# Shaping a minibinder for an IDEAL domain protein

The target was an IDEAL domain-containing protein from Bacillales, possibly a single domain of it. Its site combined an acidic, aromatic helix with neighbouring strands and loops. All binding changes described here were computational predictions, not observations.

Target sequence: MRLKFEIENDVSVLLDKRYGYDFYLDSFLEVLVHNIDSEFSLFSTTMHSTIIITFTELLIELYKTGHTQTFDPFGNANIYTLERISNDLKITNLSAFGDQVEYVHILNFTDFTNAYSKEMERYLKAMMAVEANIAEHPDYVLLFERLNMLKDLRREKE

Starting binder, 69 residues: SEAAIMLAHRIYLDKQAGKLTVAITDEYIEQVTALFDESEGKDAKLTKKLGLLLAHVYKMREEAAEAES

Modelled complex:
Amino acid sequence: MRLKFEIENDVSVLLDKRYGYDFYLDSFLEVLVHNIDSEFSLFSTTMHSTIIITFTELLIELYKTGHTQTFDPFGNANIYTLERISNDLKITNLSAFGDQVEYVHILNFTDFTNAYSKEMERYLKAMMAVEANIAEHPDYVLLFERLNMLKDLRREKE
Amino acid sequence: SEAAIMLAHRIYLDKQAGKLTVAITDEYIEQVTALFDESEGKDAKLTKKLGLLLAHVYKMREEAAEAES
């Protein structure tokens, strides 16, 4: 399993000082999941750094407590539930506008959290490689801290 | 696009500040719709993203209408 953060703007726009870092950090994100023989869109949002912080916090909580989490990203009317059942991750996408289930995905929880952590690390490294001063941005600080928390939780179980 | 990113950012800030009234969300619906119409048939990914944002602004308008009634 692989996850991909497909971001509207190329990371090189961090160098465009006309708009500051938010021109990249607030751009549109689609999270794609590549499983063995399939690819599907998990969710789409804008304000991607803020929403990745939030989603990562929900994963940490799901890892620690096993309690079902609710994810309500900006730029999308849908509500997502993240349910852990043993080593299965059940993600339900509910269309609040139509009050209908758009999808249900059942994924391997360990594989998902590993793939998510790898893509999140690639995302942070790509920003640092282009603009090292991004490390001073509050969103980057939180992203880095959340990634380390998630990685530490995985190591404690292994 | 730049215009879509800046518009989404403005809507987000107004949401966080509690400033999204029925009147303000109606203005945002018009602005997002204009960008959606401009992108339709030219950029399928951007059109999808703007459609999702538009649905969310409509949802926020409904919430504002309930609070104002």

Binder helix 1 ran from target Tyr19 and Phe23 past Asp26 to Met47 and Phe74. Helix 3 met target Glu6, Glu30 and Phe28, then followed the loop from Phe74 to Ala77. Each variant was made from, and compared with, the best design so far: the parent sequence.

## Helix 3 and the target loops

Histidine in place of Lys49, on helix 3, ranked higher. Both side chains lay against target Phe28, where a ring may have fitted better than a flexible, charged chain. Although binder Asp43 now sat near the similarly charged target Glu8, the swap was carried forward.

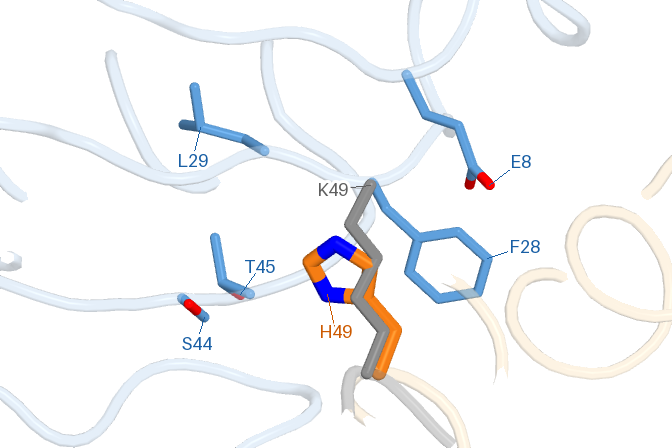
Histidine (orange) in place of binder Lys49 (gray), with target residues including Glu8 and Phe28 in blue. Only one of the repeated predictions is pictured each time, with dashes for its possible hydrogen bonds; the text goes by what most predictions agree on, which may be fewer bonds.

Glutamine in place of His56, further along that helix, was inferior by the score and was dropped. It preserved the contacts with target Phe74 through Ala77 and added a hydrogen bond to the Asn76 backbone, but binder Lys59 stopped packing against Ala77. Ring shape may have mattered more than extra hydrogen bonding.

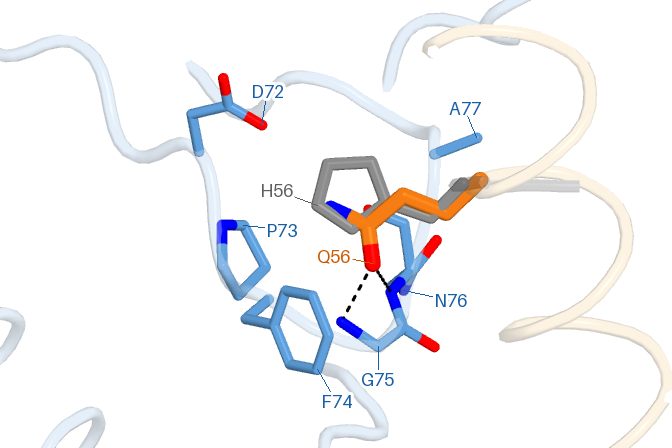
Glutamine in place of binder His56, beside target Phe74 through Ala77.

## Across helices 1 and 3

With valines in place of Ile5 on helix 1 and Ala55 on helix 3, the design was more likely to bind, by the model. Val5 retained target Phe23, Asp26, Ser27 and Phe28 as neighbours, and Val55 retained Phe97. Elsewhere, binder His56 gained a hydrogen bond to the target Asn76 backbone, and binder Met60 reached Phe74. That suggested subtly better seating, attributable to neither swap alone. Both were kept.

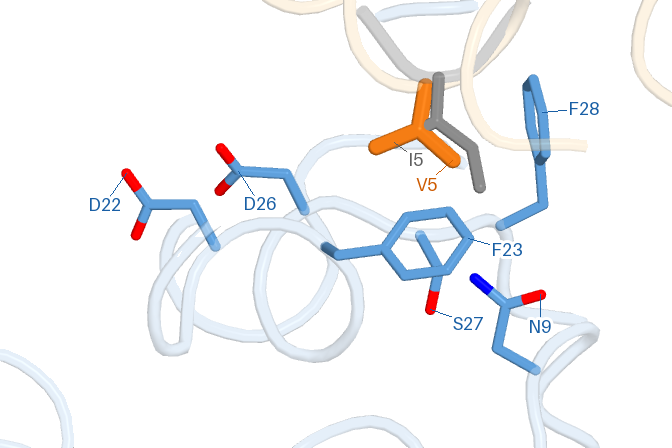
Valine in place of binder Ile5, among target Phe23, Asp26, Ser27 and Phe28.

Phenylalanine in place of Met6, arginine in place of His9 and glutamate in place of Ala23 were together superior by the score. On helix 1, Phe6 added target Tyr19 to methionine's contact with Phe23. Where His9 had hydrogen-bonded to target Asp26, Arg9 formed salt bridges with Asp22 and Asp26, still resting against Met47. Position 23, on helix 2, had no lasting contact before or after. Aromatic packing and charge pairing plausibly shared the credit, and all three swaps entered the parent sequence.

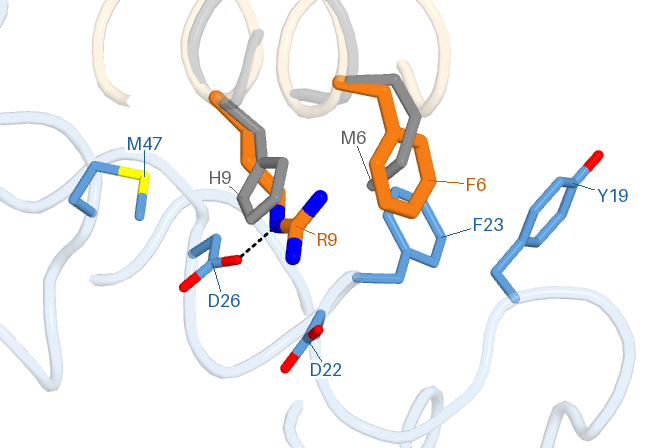
Arginine in place of binder His9 and phenylalanine in place of Met6, with target Tyr19, Asp22, Phe23 and Asp26.

A variant with methionine in place of Phe6, phenylalanine in place of Leu53 and asparagine in place of Val55 ranked far lower and was discarded. It could not be placed reliably, so its contacts were unknown. Losing the ring beside target Tyr19 and Phe23 could have hurt, as could added bulk at Leu53, whose backbone had bonded to that of target Gly75. Val55 had by then only grazed the target.

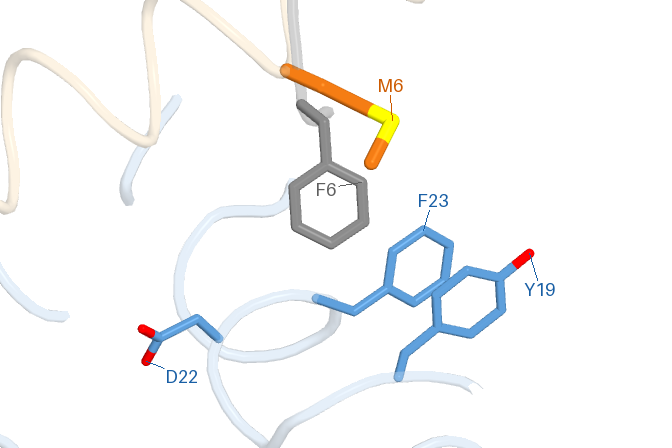
Methionine in place of binder Phe6, with target Tyr19, Asp22 and Phe23.

Leucine in place of Lys15 and histidine in place of Lys59 made binding much less likely, by the model. On helix 1, Leu15 lost lysine's contact with target Phe74. On helix 3, His59 lay against target Phe97, giving up the packing and backbone hydrogen bond at Ala77. The lysines, whose reach probably suited this loop, stayed.

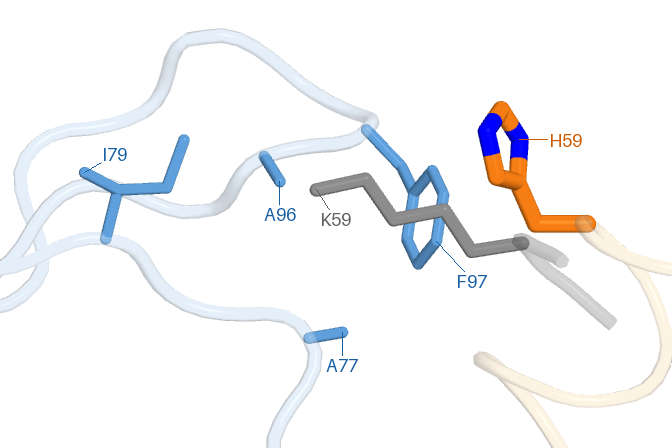
Histidine in place of binder Lys59, near target Ala77 and Phe97.

Tyrosine in place of Glu2, at the start of helix 1, ranked about level and was not adopted. It packed against target Tyr19 and Phe23 as glutamate had, but without the hydrogen bond to Tyr19. Its aromatic surface may have offset that loss.

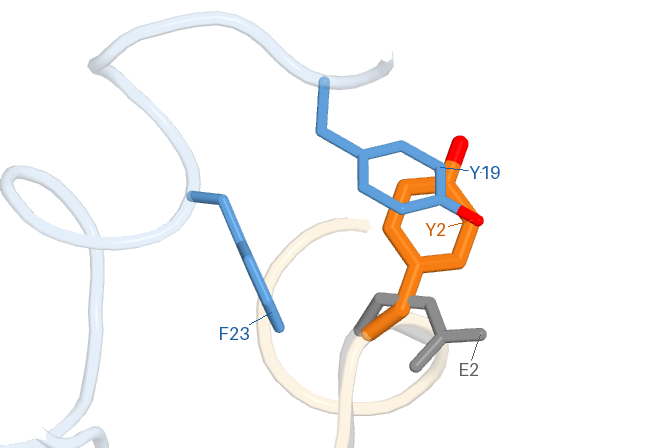
Tyrosine in place of binder Glu2, beside target Tyr19 and Phe23.

## Around the target's Gly75 loop

Asparagine in place of Lys45, with methionines in place of Leu53 and His56, was far inferior by the score. These helix 3 swaps, none retained, removed the salt bridge from position 45 to target Glu6. Met53 kept its backbone bond to target Gly75 but lost the packing, while Met56 lacked histidine's hydrogen bonds to the loop backbone. Binder Lys59 also lost its bond to Ala77, so eroded polar pairing was a likely cause.

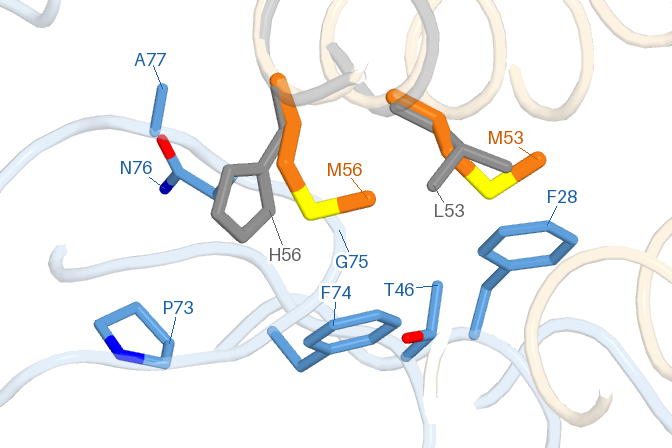
Methionines in place of binder His56 and Leu53, along target Phe74 through Ala77.

On its own, asparagine in place of His56 ranked lower, and histidine stayed. Asn56 held on to target Asn76 and Ala77 but lost Phe74 and Gly75, including the hydrogen bond to Gly75. It seemed too short to span the loop.

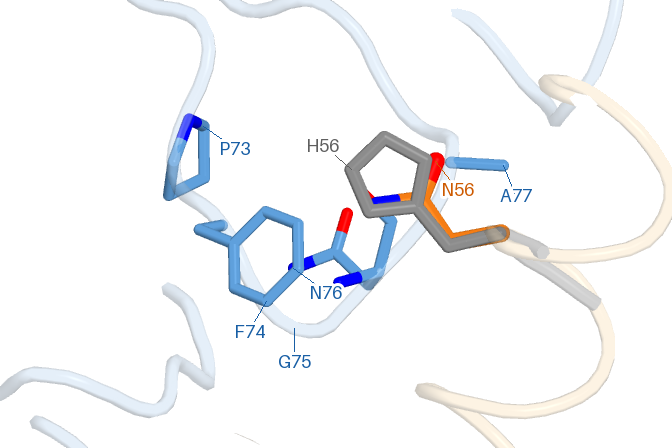
Asparagine in place of binder His56, facing target Phe74 through Ala77.

Methionine in place of Glu2, tyrosine in place of Arg9 and threonine in place of His56 ranked far lower together. Met2 lost the hydrogen bond to target Tyr19, and Tyr9 kept its packing but forfeited the salt bridges. Thr56 bonded to the backbone of target Asn76 and Ala77, yet packed only against Gly75. Lost charge pairing and thinner loop coverage probably both contributed, and the variant was set aside.

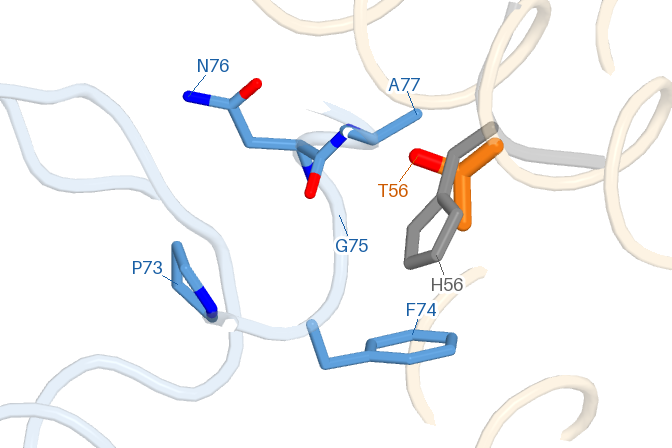
Threonine in place of binder His56, with target Gly75, Asn76 and Ala77.

## The acidic patches, Phe28 and the periphery

Arginine in place of Lys45 and glutamate in place of Leu52 left the ranking essentially unchanged, and neither was kept. The salt bridge from position 45 moved from target Glu6 to Glu8. On the same helix, Glu52 hydrogen-bonded to target Ser44, which leucine had only brushed, while binder Val5 lost Phe28. The exchanges apparently balanced.

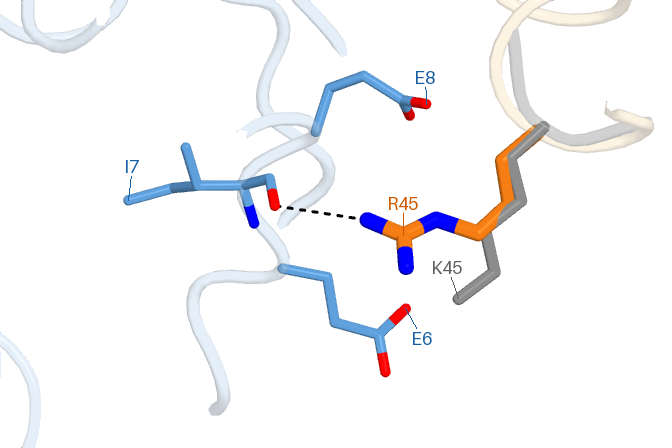
Arginine in place of binder Lys45, near target Glu6 and Glu8.

Valine in place of Arg9 and leucine in place of His49 gave a design far less likely to bind, by the model. No trustworthy arrangement emerged, and the parent sequence stood. Valine could not have reproduced arginine's pairing with target Asp22 and Asp26, and leucine may have fitted poorly where histidine had met Glu8 and Phe28.

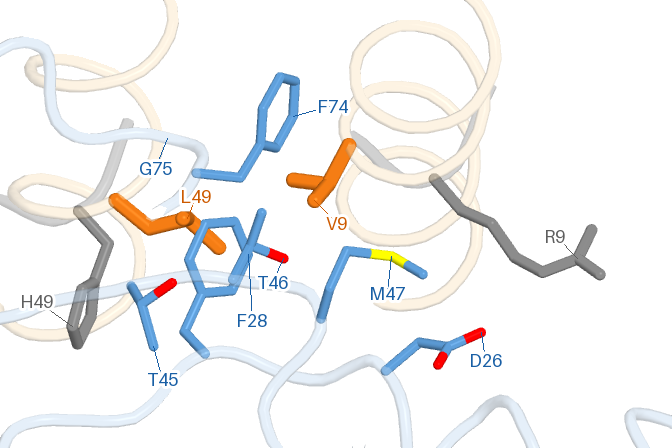
Leucine in place of binder His49 and valine in place of Arg9, overlaid on the earlier pose with target Asp26, Phe28 and Met47.

Proline in place of Ser1, isoleucine in place of Leu46 and lysine in place of Val55 were far inferior by the score and went no further. The variant's placement was uncertain, so contacts could not explain the result. Previously, Leu46 on helix 3 had rested against target Phe28, whereas the terminal Ser1 had merely skimmed Phe23, and Val55 had skimmed Ala77 and Ala96.

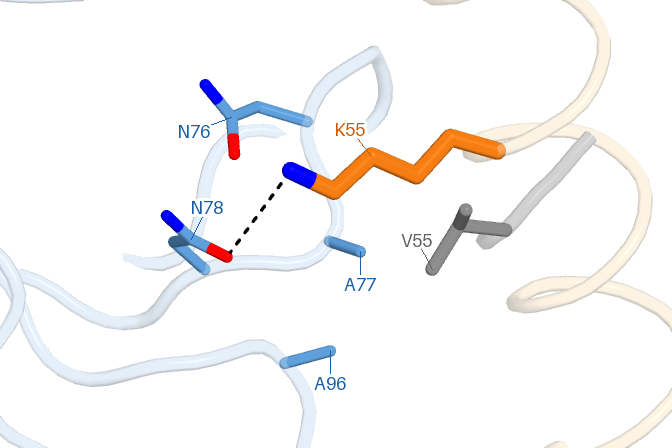
Lysine in place of binder Val55, with target Ala77 and Ala96.

Serine in place of Leu52 was comparable by the score and was not taken up. Like leucine, it made only glancing contact around target Ser44, Gly75 and Asn76, suggesting that this side chain contributed little.

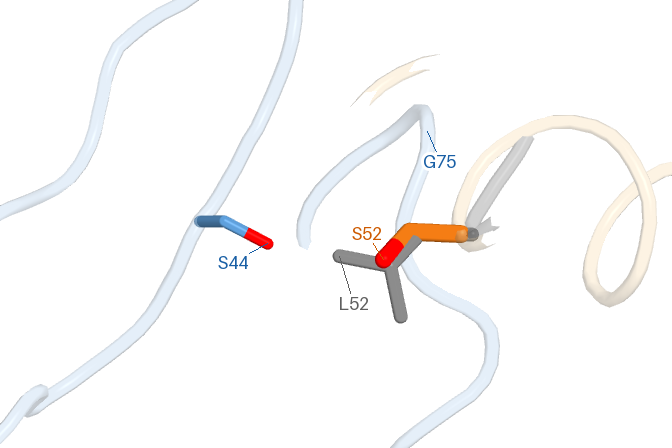
Serine in place of binder Leu52, near target Ser44 and Gly75.

Tyrosine in place of Lys45, with asparagines in place of His49 and Leu53, ranked far lower and was rejected. Its position on the target could not be established. The swaps removed the charge that had paired with target Glu6, the ring against Phe28 and the nonpolar chain against Gly75, any of which might have unsettled helix 3.

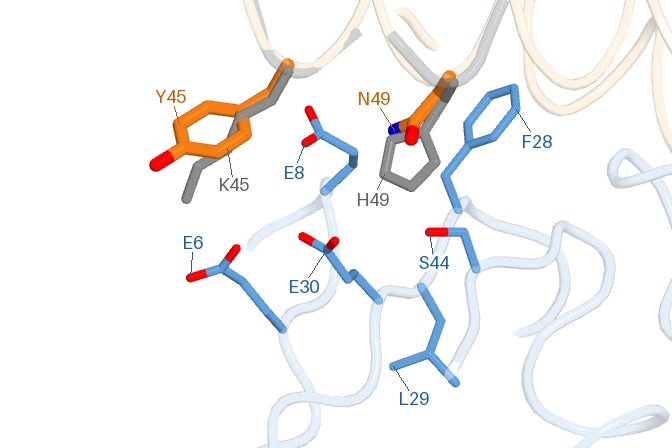
Asparagine in place of binder His49 and tyrosine in place of Lys45, overlaid on the earlier pose with target Glu6, Glu8 and Phe28.

With histidine in place of Asp43, valine in place of Leu46 and proline in place of Leu52, binding was less likely, by the model. His43, in a binder loop, removed the like-charge approach to target Glu8. However, Val46 lost target Phe28, and binder Lys45 lost its salt bridge to Glu6. Pro52 remained marginal to the interface but may have distorted helix 3, since proline lacks a backbone amide hydrogen. None was retained.

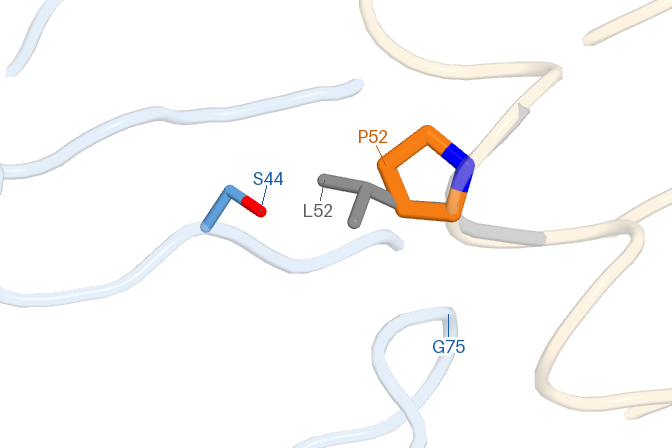
Proline in place of binder Leu52, near target Ser44 and Gly75.

Asparagine in place of Ala17, on helix 1, ranked much the same and left the parent sequence unchanged. Neither residue touched the target consistently, which probably explained the indifference.

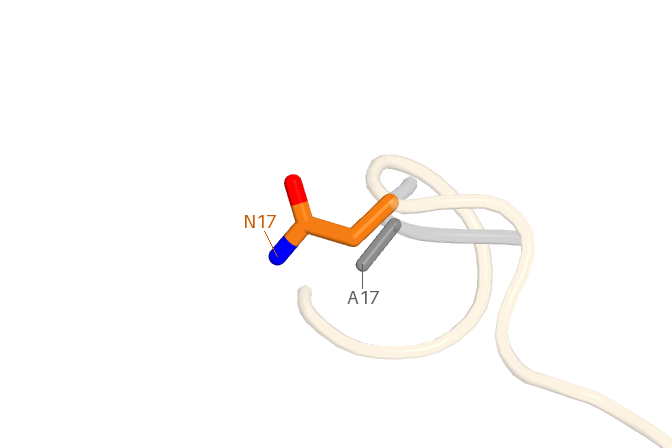
Asparagine in place of binder Ala17, with no target residue close enough to draw.

## The whole interface

The best design was the fourth variant, carrying Val5, Phe6, Arg9, Glu23, His49 and Val55. It ranked far higher than the start, and its interface was predicted with confidence.

Final binder: SEAAVFLARRIYLDKQAGKLTVEITDEYIEQVTALFDESEGKDAKLTKHLGLLLVHVYKMREEAAEAES

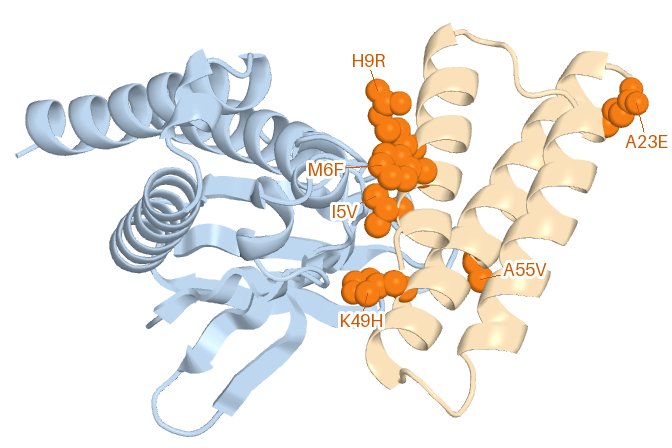
The final complex, with the target pale blue, the binder pale orange and side chains differing from the start as orange spheres.

On helix 1, the predictions favored a compact hydrophobic residue at 5, an aromatic at 6 beside target Tyr19 and Phe23, and arginine at 9 facing Asp22 and Asp26, although each arrived alongside other swaps. Binder Ile11, Tyr12 and Lys15 covered target Phe74.

On helix 3, single swaps gave the clearest preferences: histidine over lysine at 49, against target Phe28, and histidine over glutamine or asparagine at 56, where a hydrogen-bonding ring spanned the Gly75 loop. The favored design also kept positive charges at 45 and 48 for the target's glutamates, leucines at 46 and 53 for packing, and a lysine at 59 reaching the target Ala77 backbone.

Binder positions 2, 17 and 52 tolerated some change. The predictions argued against replacing His56, and against combinations that removed Arg9, shortened the lysines flanking the target loop, altered Leu53, made position 55 polar or put proline into helix 3.